# Editing an antibody Fv against a fungal dynein light chain

The target was the dynein light chain of Trichoderma asperellum, a small subunit of the dynein motor complex.

Target sequence: MADRPADAVNVREKLEAQIKSADMTEDMQQECIEVAQEAMSKFTIEKDIAQHIKRTMDERKGPTWHCIVGRNFGSFVTHETKHFIYFYLGHCAILLFKTQ

Starting antibody Fv: VH: QVQLTESGPGLVAPSQSLSITCTVSGFSQTKLLDHWVRQPPGKGLEWLVVIQYDGNAAYNSALKSRLSISKDNSKSQVFLKMNSLQTDDTAMYYCARSNAMEYWGQGTTLTVSS VL: DIELTQSPATLSVTPGDSVSLSCRASQSVDDALHWYQQKSHESPRLLIKYADELESGIPSRFSGSGSGTDFTLSINSVETEDFGMYFCQQSYTAISTFGGGTKLEIK

Structure prediction before any mutation:
Amino acid sequence: MADRPADAVNVREKLEAQIKSADMTEDMQQECIEVAQEAMSKFTIEKDIAQHIKRTMDERKGPTWHCIVGRNFGSFVTHETKHFIYFYLGHCAILLFKTQ
Amino acid sequence: QVQLTESGPGLVAPSQSLSITCTVSGFSQTKLLDHWVRQPPGKGLEWLVVIQYDGNAAYNSALKSRLSISKDNSKSQVFLKMNSLQTDDTAMYYCARSNAMEYWGQGTTLTVSS
Amino acid sequence: DIELTQSPATLSVTPGDSVSLSCRASQSVDDALHWYQQKSHESPRLLIKYADELESGIPSRFSGSGSGTDFTLSINSVETEDFGMYFCQQSYTAISTFGGGTKLEIK
């Protein structure tokens, strides 16, 4: 088995979050990860996890956020500058971004 | 429990400015949207403005030139200002909280009259 | 801005009847459509959020359905305390809008 990249060490202590790509401030990245951790503690169905994440971000940062949760997917999206993150939390891939 | 309370001047002369305050208490989560909504007597609801926790705002398109919103997070207060008041700005003014407006204040009446 | 058209403007019913109120959006708002009740001399009260989610403390005779542009609020067996105004509101965009309202009144 391949070892995890060294850049995942801090995420490993906090429920194995692994940021794969981000255009987002570090504070907002942490907030997105915490919202996702909460969603996964409440829900097991990927659609319900995505819905919780999206609605929480709309509540806090205003619409319009979009969230996809799954294991294997391709994506091609346009997003508002500084409002994009793609990360793994456990075995779930989470794509989260804002549009106007 | 949670509470929103509006306070304002009640009666204002035409061409003057409105300043009203929403004081919020009892919330454990404070990073929520705050709205102002008005209702002229016998009429429907008109959304005016929303402000995010960080101060970013969006305004009713028809009223944008006359409205401003701000907040003081340390005092849990949201402030609405409306300039160039006319008699048809007479209404009940409400503050409301959350994206789906789960929480409403009791409202404060503004009458614009000579 | 997204326009919301509510119909009918007035609904006259007898307690015990079941009714449906319509809200139509000028463009898709996905599920970001909410329903409010307002009784005389009171603040609005949230009934249904996100098209079909019943707010805590609201009686189960209220339900919502729809997505996109066409939304319905249903009241199964109207009670006397249900008479008043009903508004829909969209939060799909940062600039929110309300519908014009439906008055539910006793026949």

The site comprised target E31, Q51, K54, R55, D58, E59, R60 and K61 in helices, T64 and H66 in strand structure, and G62, P63 and Q100 in loops. Binder residues are marked VH or VL, and numbering is sequential along each chain, not by an antibody scheme. All structures and binding effects described here were computed, and none was measured.

## Across the site, from R55 to T64

Trial 1 combined VH Q29E/VL A94S, and computed binding stayed about level. VH Q29 had only grazed target R60, whereas the glutamate formed a salt bridge with it. In CDR-L3, the serine turned a marginal contact with target P63 into a hydrogen bond to its backbone. Such polar contacts may only repay the cost of displacing water. The starting design remained the running best.

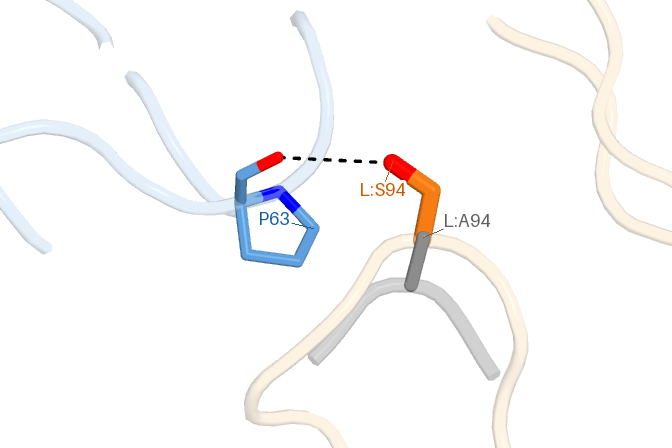
VL A94S is shown beside target P63, with the old side chain gray, the new one orange and the target blue. These views use one predicted model apiece and draw its polar contacts as dashes; the text goes by what most predictions agree on, which may be fewer bonds.

In trial 2, VL E53W/Y92W underperformed in silico. VL E53 had formed a salt bridge with target R55, and the backbone of VL Y92 had hydrogen-bonded to target T64. The variant could not be placed reliably on the target. Loss of the charge facing the arginine was a plausible cause, but this trial could not separate the edits.

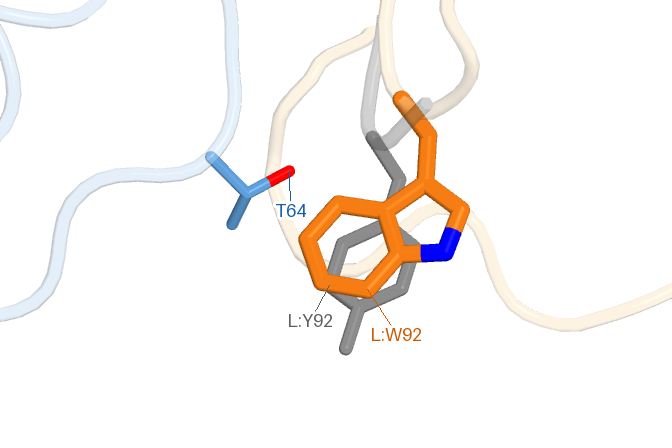
VL Y92W is shown with target T64.

Computed binding also went down with VL E53D in trial 3, and no dependable model of the complex emerged. Aspartate kept the negative charge but was one methylene shorter than glutamate, which suggested that the salt bridge to target R55 depended on reach as well as charge.

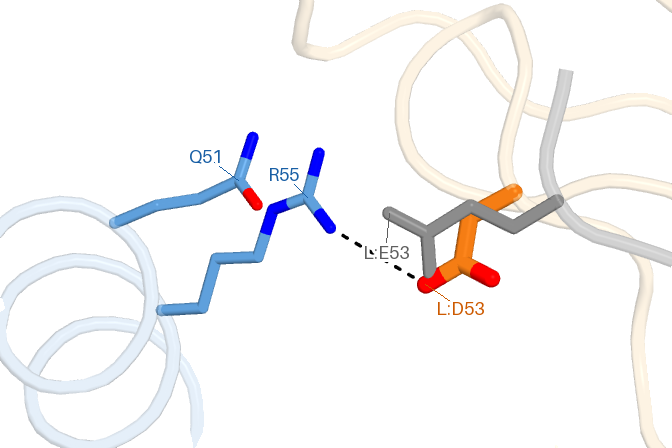
VL E53D is shown with target Q51 and R55.

## The heavy-chain loops at E59

Trial 4, VH S98P, underperformed the running best in silico. This CDR-H3 serine had scarcely met target E59, and the variant's binding position was uncertain. Proline restricts the backbone and lacks an amide hydrogen, so it may have disturbed neighboring VH N99, whose backbone had hydrogen-bonded to target E59.

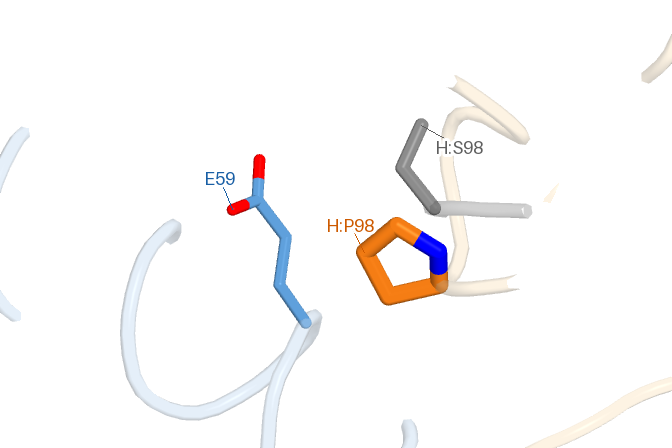
VH S98P is shown with target E59.

With VH L32S/S98E in trial 5, computed binding went down. VH L32 had rested against target E59, with VH S98 at the fringe of the same residue. The new contacts could not be established. Serine offered less packing surface, and glutamate could have been repelled by the target's acid, so either edit might have been responsible.

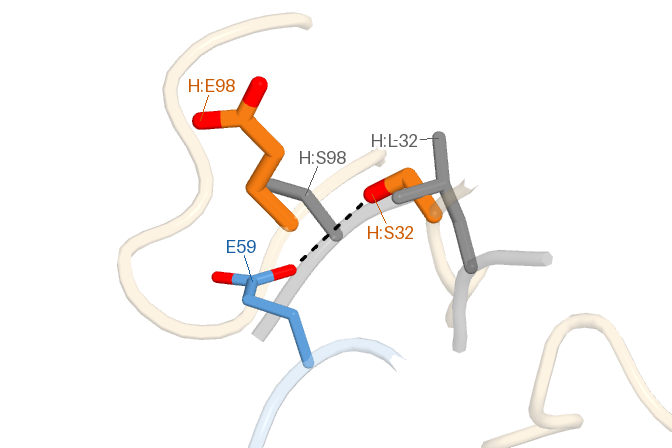
VH L32S/S98E is shown with target E59.

## The light chain along the strand and helix

Trial 6 made VL Y92W alone, which outperformed the running best in silico. The tryptophan retained the backbone hydrogen bond to target T64 and added packing against target T64 and H66. Its broader ring apparently covered the strand well enough to offset the loss of packing between VH L33 and target G62, and between VH N99 and target E59. The edit was carried forward, and its result implicated VL E53W in the decline of trial 2.

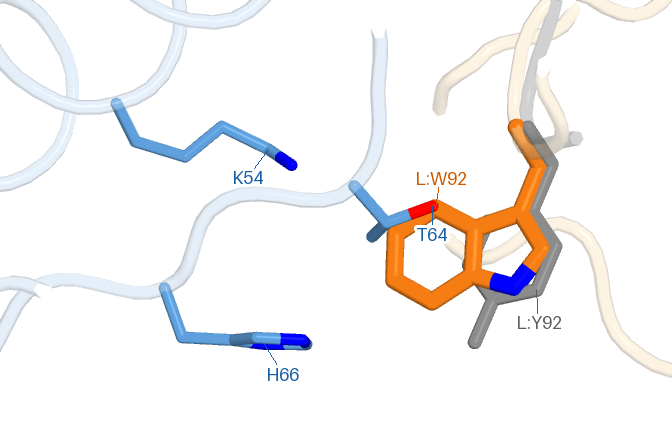
VL Y92W is shown with target K54, T64 and H66.

VL E53L, in trial 7, sent computed binding sharply down. Leucine could not form the salt bridge with target R55, and the Fv had no convincing placement. Taken with the tryptophan and aspartate variants, this suggested that neither hydrophobic bulk nor a shorter acid could stand in for glutamate.

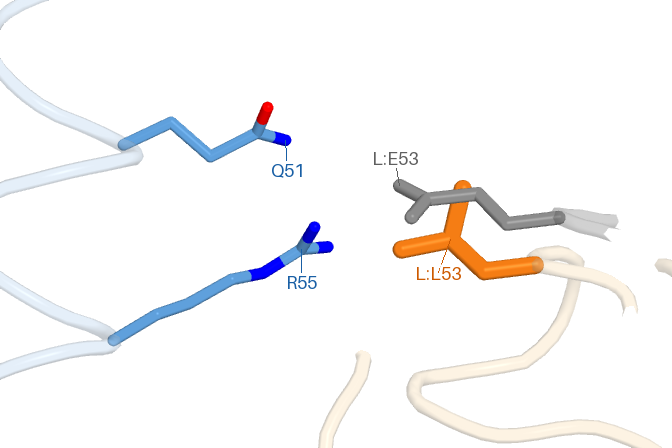
VL E53L is shown with target Q51 and R55.

Trial 8 made VL A94S alone, and it underperformed in silico. Like the alanine, the serine only brushed target P63, without the hydrogen bond seen in trial 1. Elsewhere, VH L33 exchanged its existing backbone hydrogen bond to target E59 for one joining the two backbones, and the packing lost in trial 6 returned. These mixed changes did not clearly explain the decline.

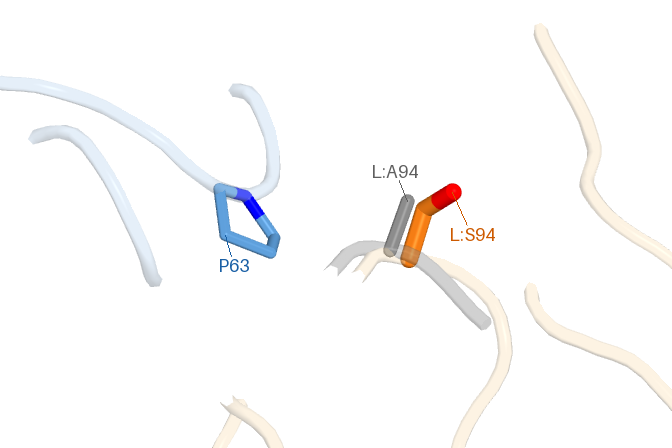
VL A94S is shown with target P63.

## The helix end and the adjoining loop

In trial 9, computed binding went down with VH L32Y. The leucine had lain against target E59, while the tyrosine variant yielded no trustworthy arrangement. A large, rigid ring may have fitted poorly in a space that suited leucine.

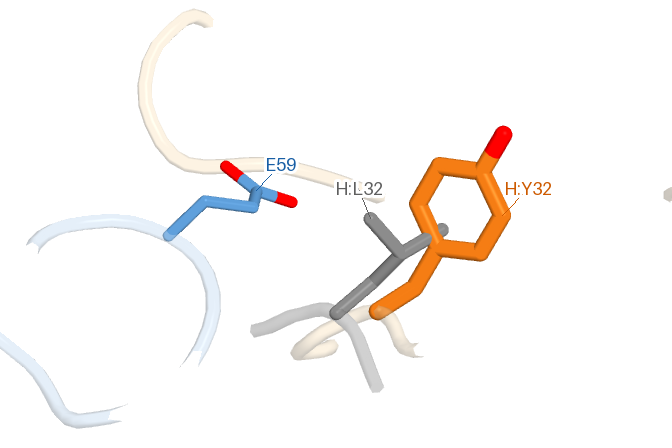
VH L32Y is shown with target E59.

Trial 10 paired VH Q52S/VL A94S and outperformed the running best in silico by a wide margin. VH Q52 had packed against target K61 and hydrogen-bonded to its backbone. The serine kept only the packing, but nearby VH D54 gained a salt bridge with that lysine. VH L33 added a backbone-to-backbone hydrogen bond with target E59 and again met target G62, while VL S94 still made little contact with target P63.

The smaller side chain in CDR-H2 probably let the heavy chain settle more closely around the helix end. Since VL A94S alone had lowered computed binding on the same background, the gain pointed to VH Q52S, either by itself or in cooperation with its partner. Both edits were carried forward.

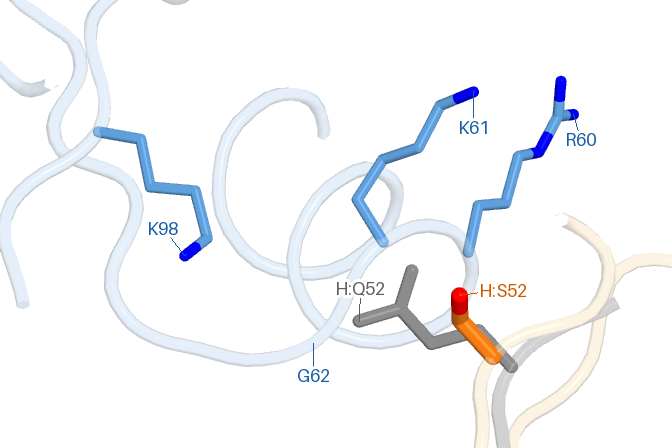
VH Q52S is shown with target R60, K61, G62 and K98.

VL S91N underperformed the new running best in silico in trial 11. The serine had skimmed target P63, and the asparagine made similarly faint contact with target P63 and T64. VL T93 gained packing against target Q100, but VH L33 lost its hydrogen bonds and packing with target E59. A light-chain edit thus seemed to have unseated part of the heavy chain.

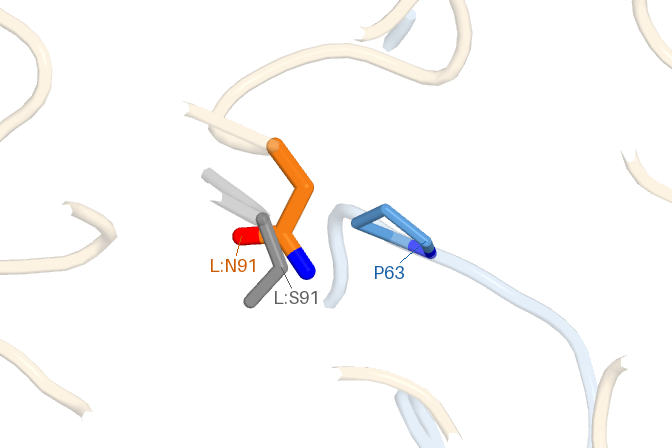
VL S91N is shown with target P63.

## The charged face of the helix

Trial 12 introduced VH L32I/N99R, and computed binding went down steeply. The isoleucine hardly reached target E59, against which the leucine had packed. The arginine lay against target D58 and E59 and formed a salt bridge with the aspartate, but the backbone hydrogen bond from VH N99 to target E59 was gone. VH L33 also lost its hydrogen bonds to target E59, and VL W92 its packing against target T64. The new charge pair apparently could not offset these losses, although neither edit could be singled out.

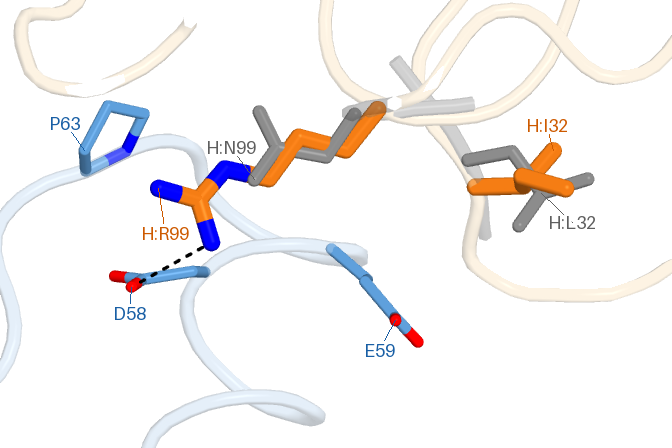
VH L32I/N99R is shown with target D58, E59 and P63.

In trial 13, VL Y50K greatly underperformed in silico. The tyrosine had packed against target R55, and the lysine variant could not be positioned with confidence. Aromatic rings make good partners for the flat, charged end of arginine, so the edit probably replaced a favorable surface with charge repulsion.

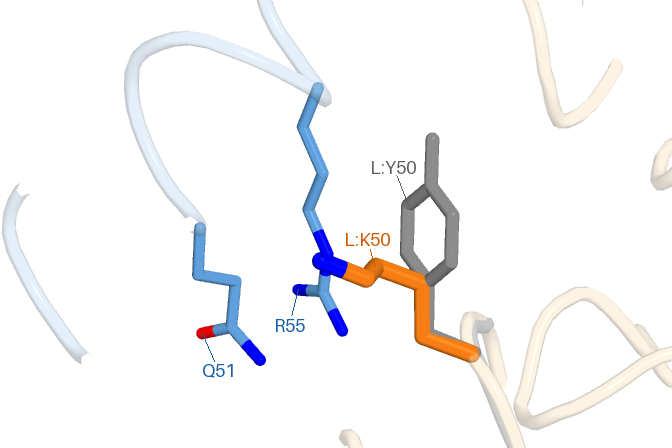
VL Y50K is shown laid onto the earlier design's pose, with target Q51 and R55.

Computed binding went far down with VH Q29R/Y53I in trial 14. VH position 29 stayed at the edge of target R60 with either side chain. VH Y53 had hydrogen-bonded to target E31 and K61 and packed against target R60 and K61, whereas isoleucine kept only a glancing contact with target R60. The backbone-to-backbone bond between VH L33 and target E59 also disappeared. Losing the tyrosine's ring and hydroxyl was a likely cause, but the added positive charge near target R60 could have contributed.

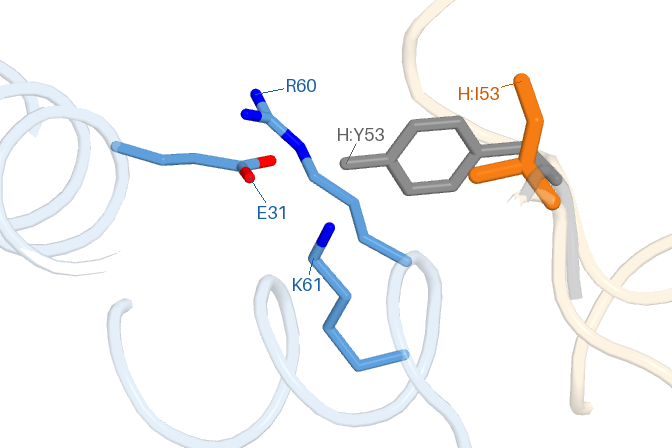
VH Y53I is shown with target E31, R60 and K61.

## The CDR3 loops and their surroundings

Trial 15, VL S91M, left computed binding essentially unchanged. Methionine packed against target P63, which the serine had only skimmed, and VL S94 gained a hydrogen bond to that proline's backbone. A flexible nonpolar side chain seemed better tolerated here than asparagine, but the extra contacts brought no clear benefit and the edit was not kept.

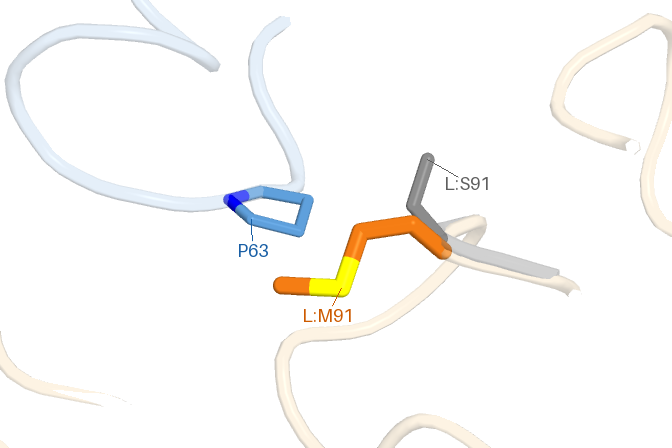
VL S91M is shown with target P63.

VH N99G, in trial 16, underperformed heavily in silico. The asparagine had packed against target E59 and hydrogen-bonded to it through the backbone, while glycine made almost no contact. VH L32 lost its packing and VH L33 a backbone hydrogen bond to the same glutamate, although VL Y50 gained a hydrogen bond to it. Glycine's flexibility may have loosened CDR-H3, since even a backbone contact can depend on the side chain that shapes the loop.

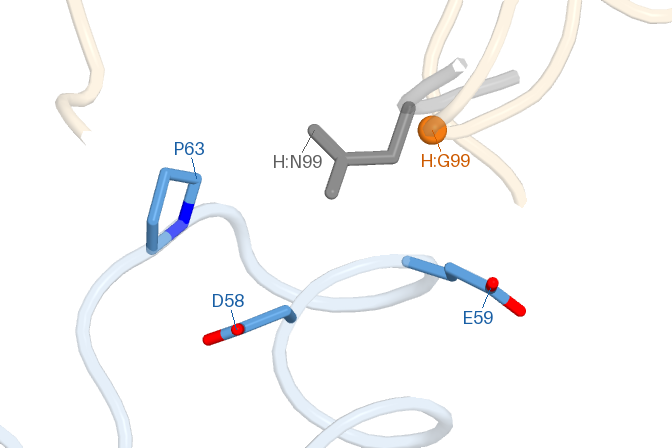
VH N99G is shown with target D58, E59 and P63.

With VL A32S in trial 17, computed binding went up, and the edit joined the running best. Neither alanine nor serine made persistent contact with the target, so the contacts did not explain the gain. The hydroxyl might have steadied CDR-L1, where adjacent VL D31 formed a salt bridge with target R55.

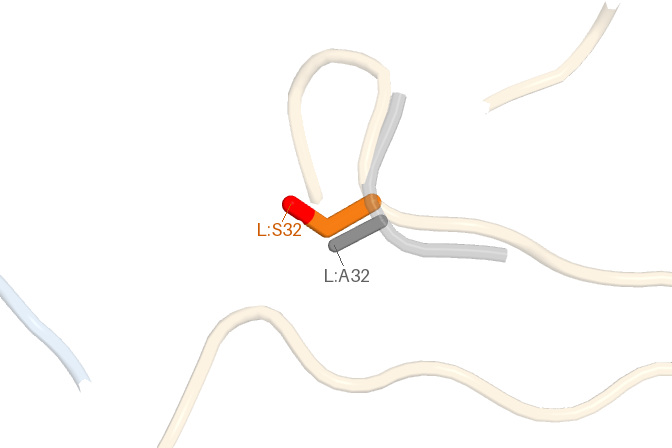
VL A32S is shown, with no target residue close enough to be drawn.

Trial 18 made VL I95L, which performed about as well as the running best in silico. Neither isomer engaged the target consistently, in keeping with a conservative exchange outside the contact surface. The edit was not retained.

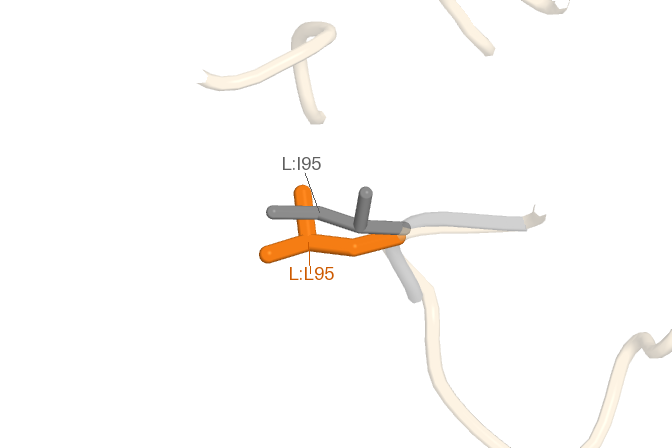
VL I95L is shown, with no target residue near enough to appear.

## The whole interface

The overall best design came from trial 17 and carried VH Q52S with VL A32S/Y92W/A94S. It far outperformed the starting design in silico, and its interface was predicted with moderate confidence.

Final design: VH: QVQLTESGPGLVAPSQSLSITCTVSGFSQTKLLDHWVRQPPGKGLEWLVVISYDGNAAYNSALKSRLSISKDNSKSQVFLKMNSLQTDDTAMYYCARSNAMEYWGQGTTLTVSS VL: DIELTQSPATLSVTPGDSVSLSCRASQSVDDSLHWYQQKSHESPRLLIKYADELESGIPSRFSGSGSGTDFTLSINSVETEDFGMYFCQQSWTSISTFGGGTKLEIK

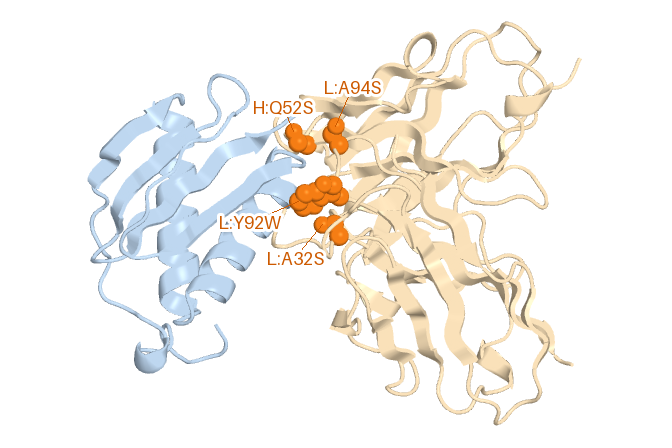
The final complex is shown with the target pale blue, the binder pale orange and the side chains that differ from the start as orange spheres.

Around target R55, the predictions favored acids and an aromatic ring: VL D31, a full-length glutamate at VL 53 and tyrosine at VL 50. At target E59 they favored leucine at VH 32 and intact backbone hydrogen bonds from VH L33 and VH N99. Near target K61 they preferred a small serine at VH 52, alongside VH Y53 and the acidic VH D54. Over target T64 and H66 they preferred the broad ring of tryptophan at VL 92, and away from direct contact, serine at VL 32.

The predictions disfavored a shorter or uncharged residue at VL 53, lysine at VL 50, asparagine at VL 91, tyrosine at VH 32, proline at VH 98 and glycine at VH 99. A new salt bridge or hydrogen bond was not enough in itself to raise computed binding. The favored designs added contacts while preserving the backbone hydrogen bonds to target E59.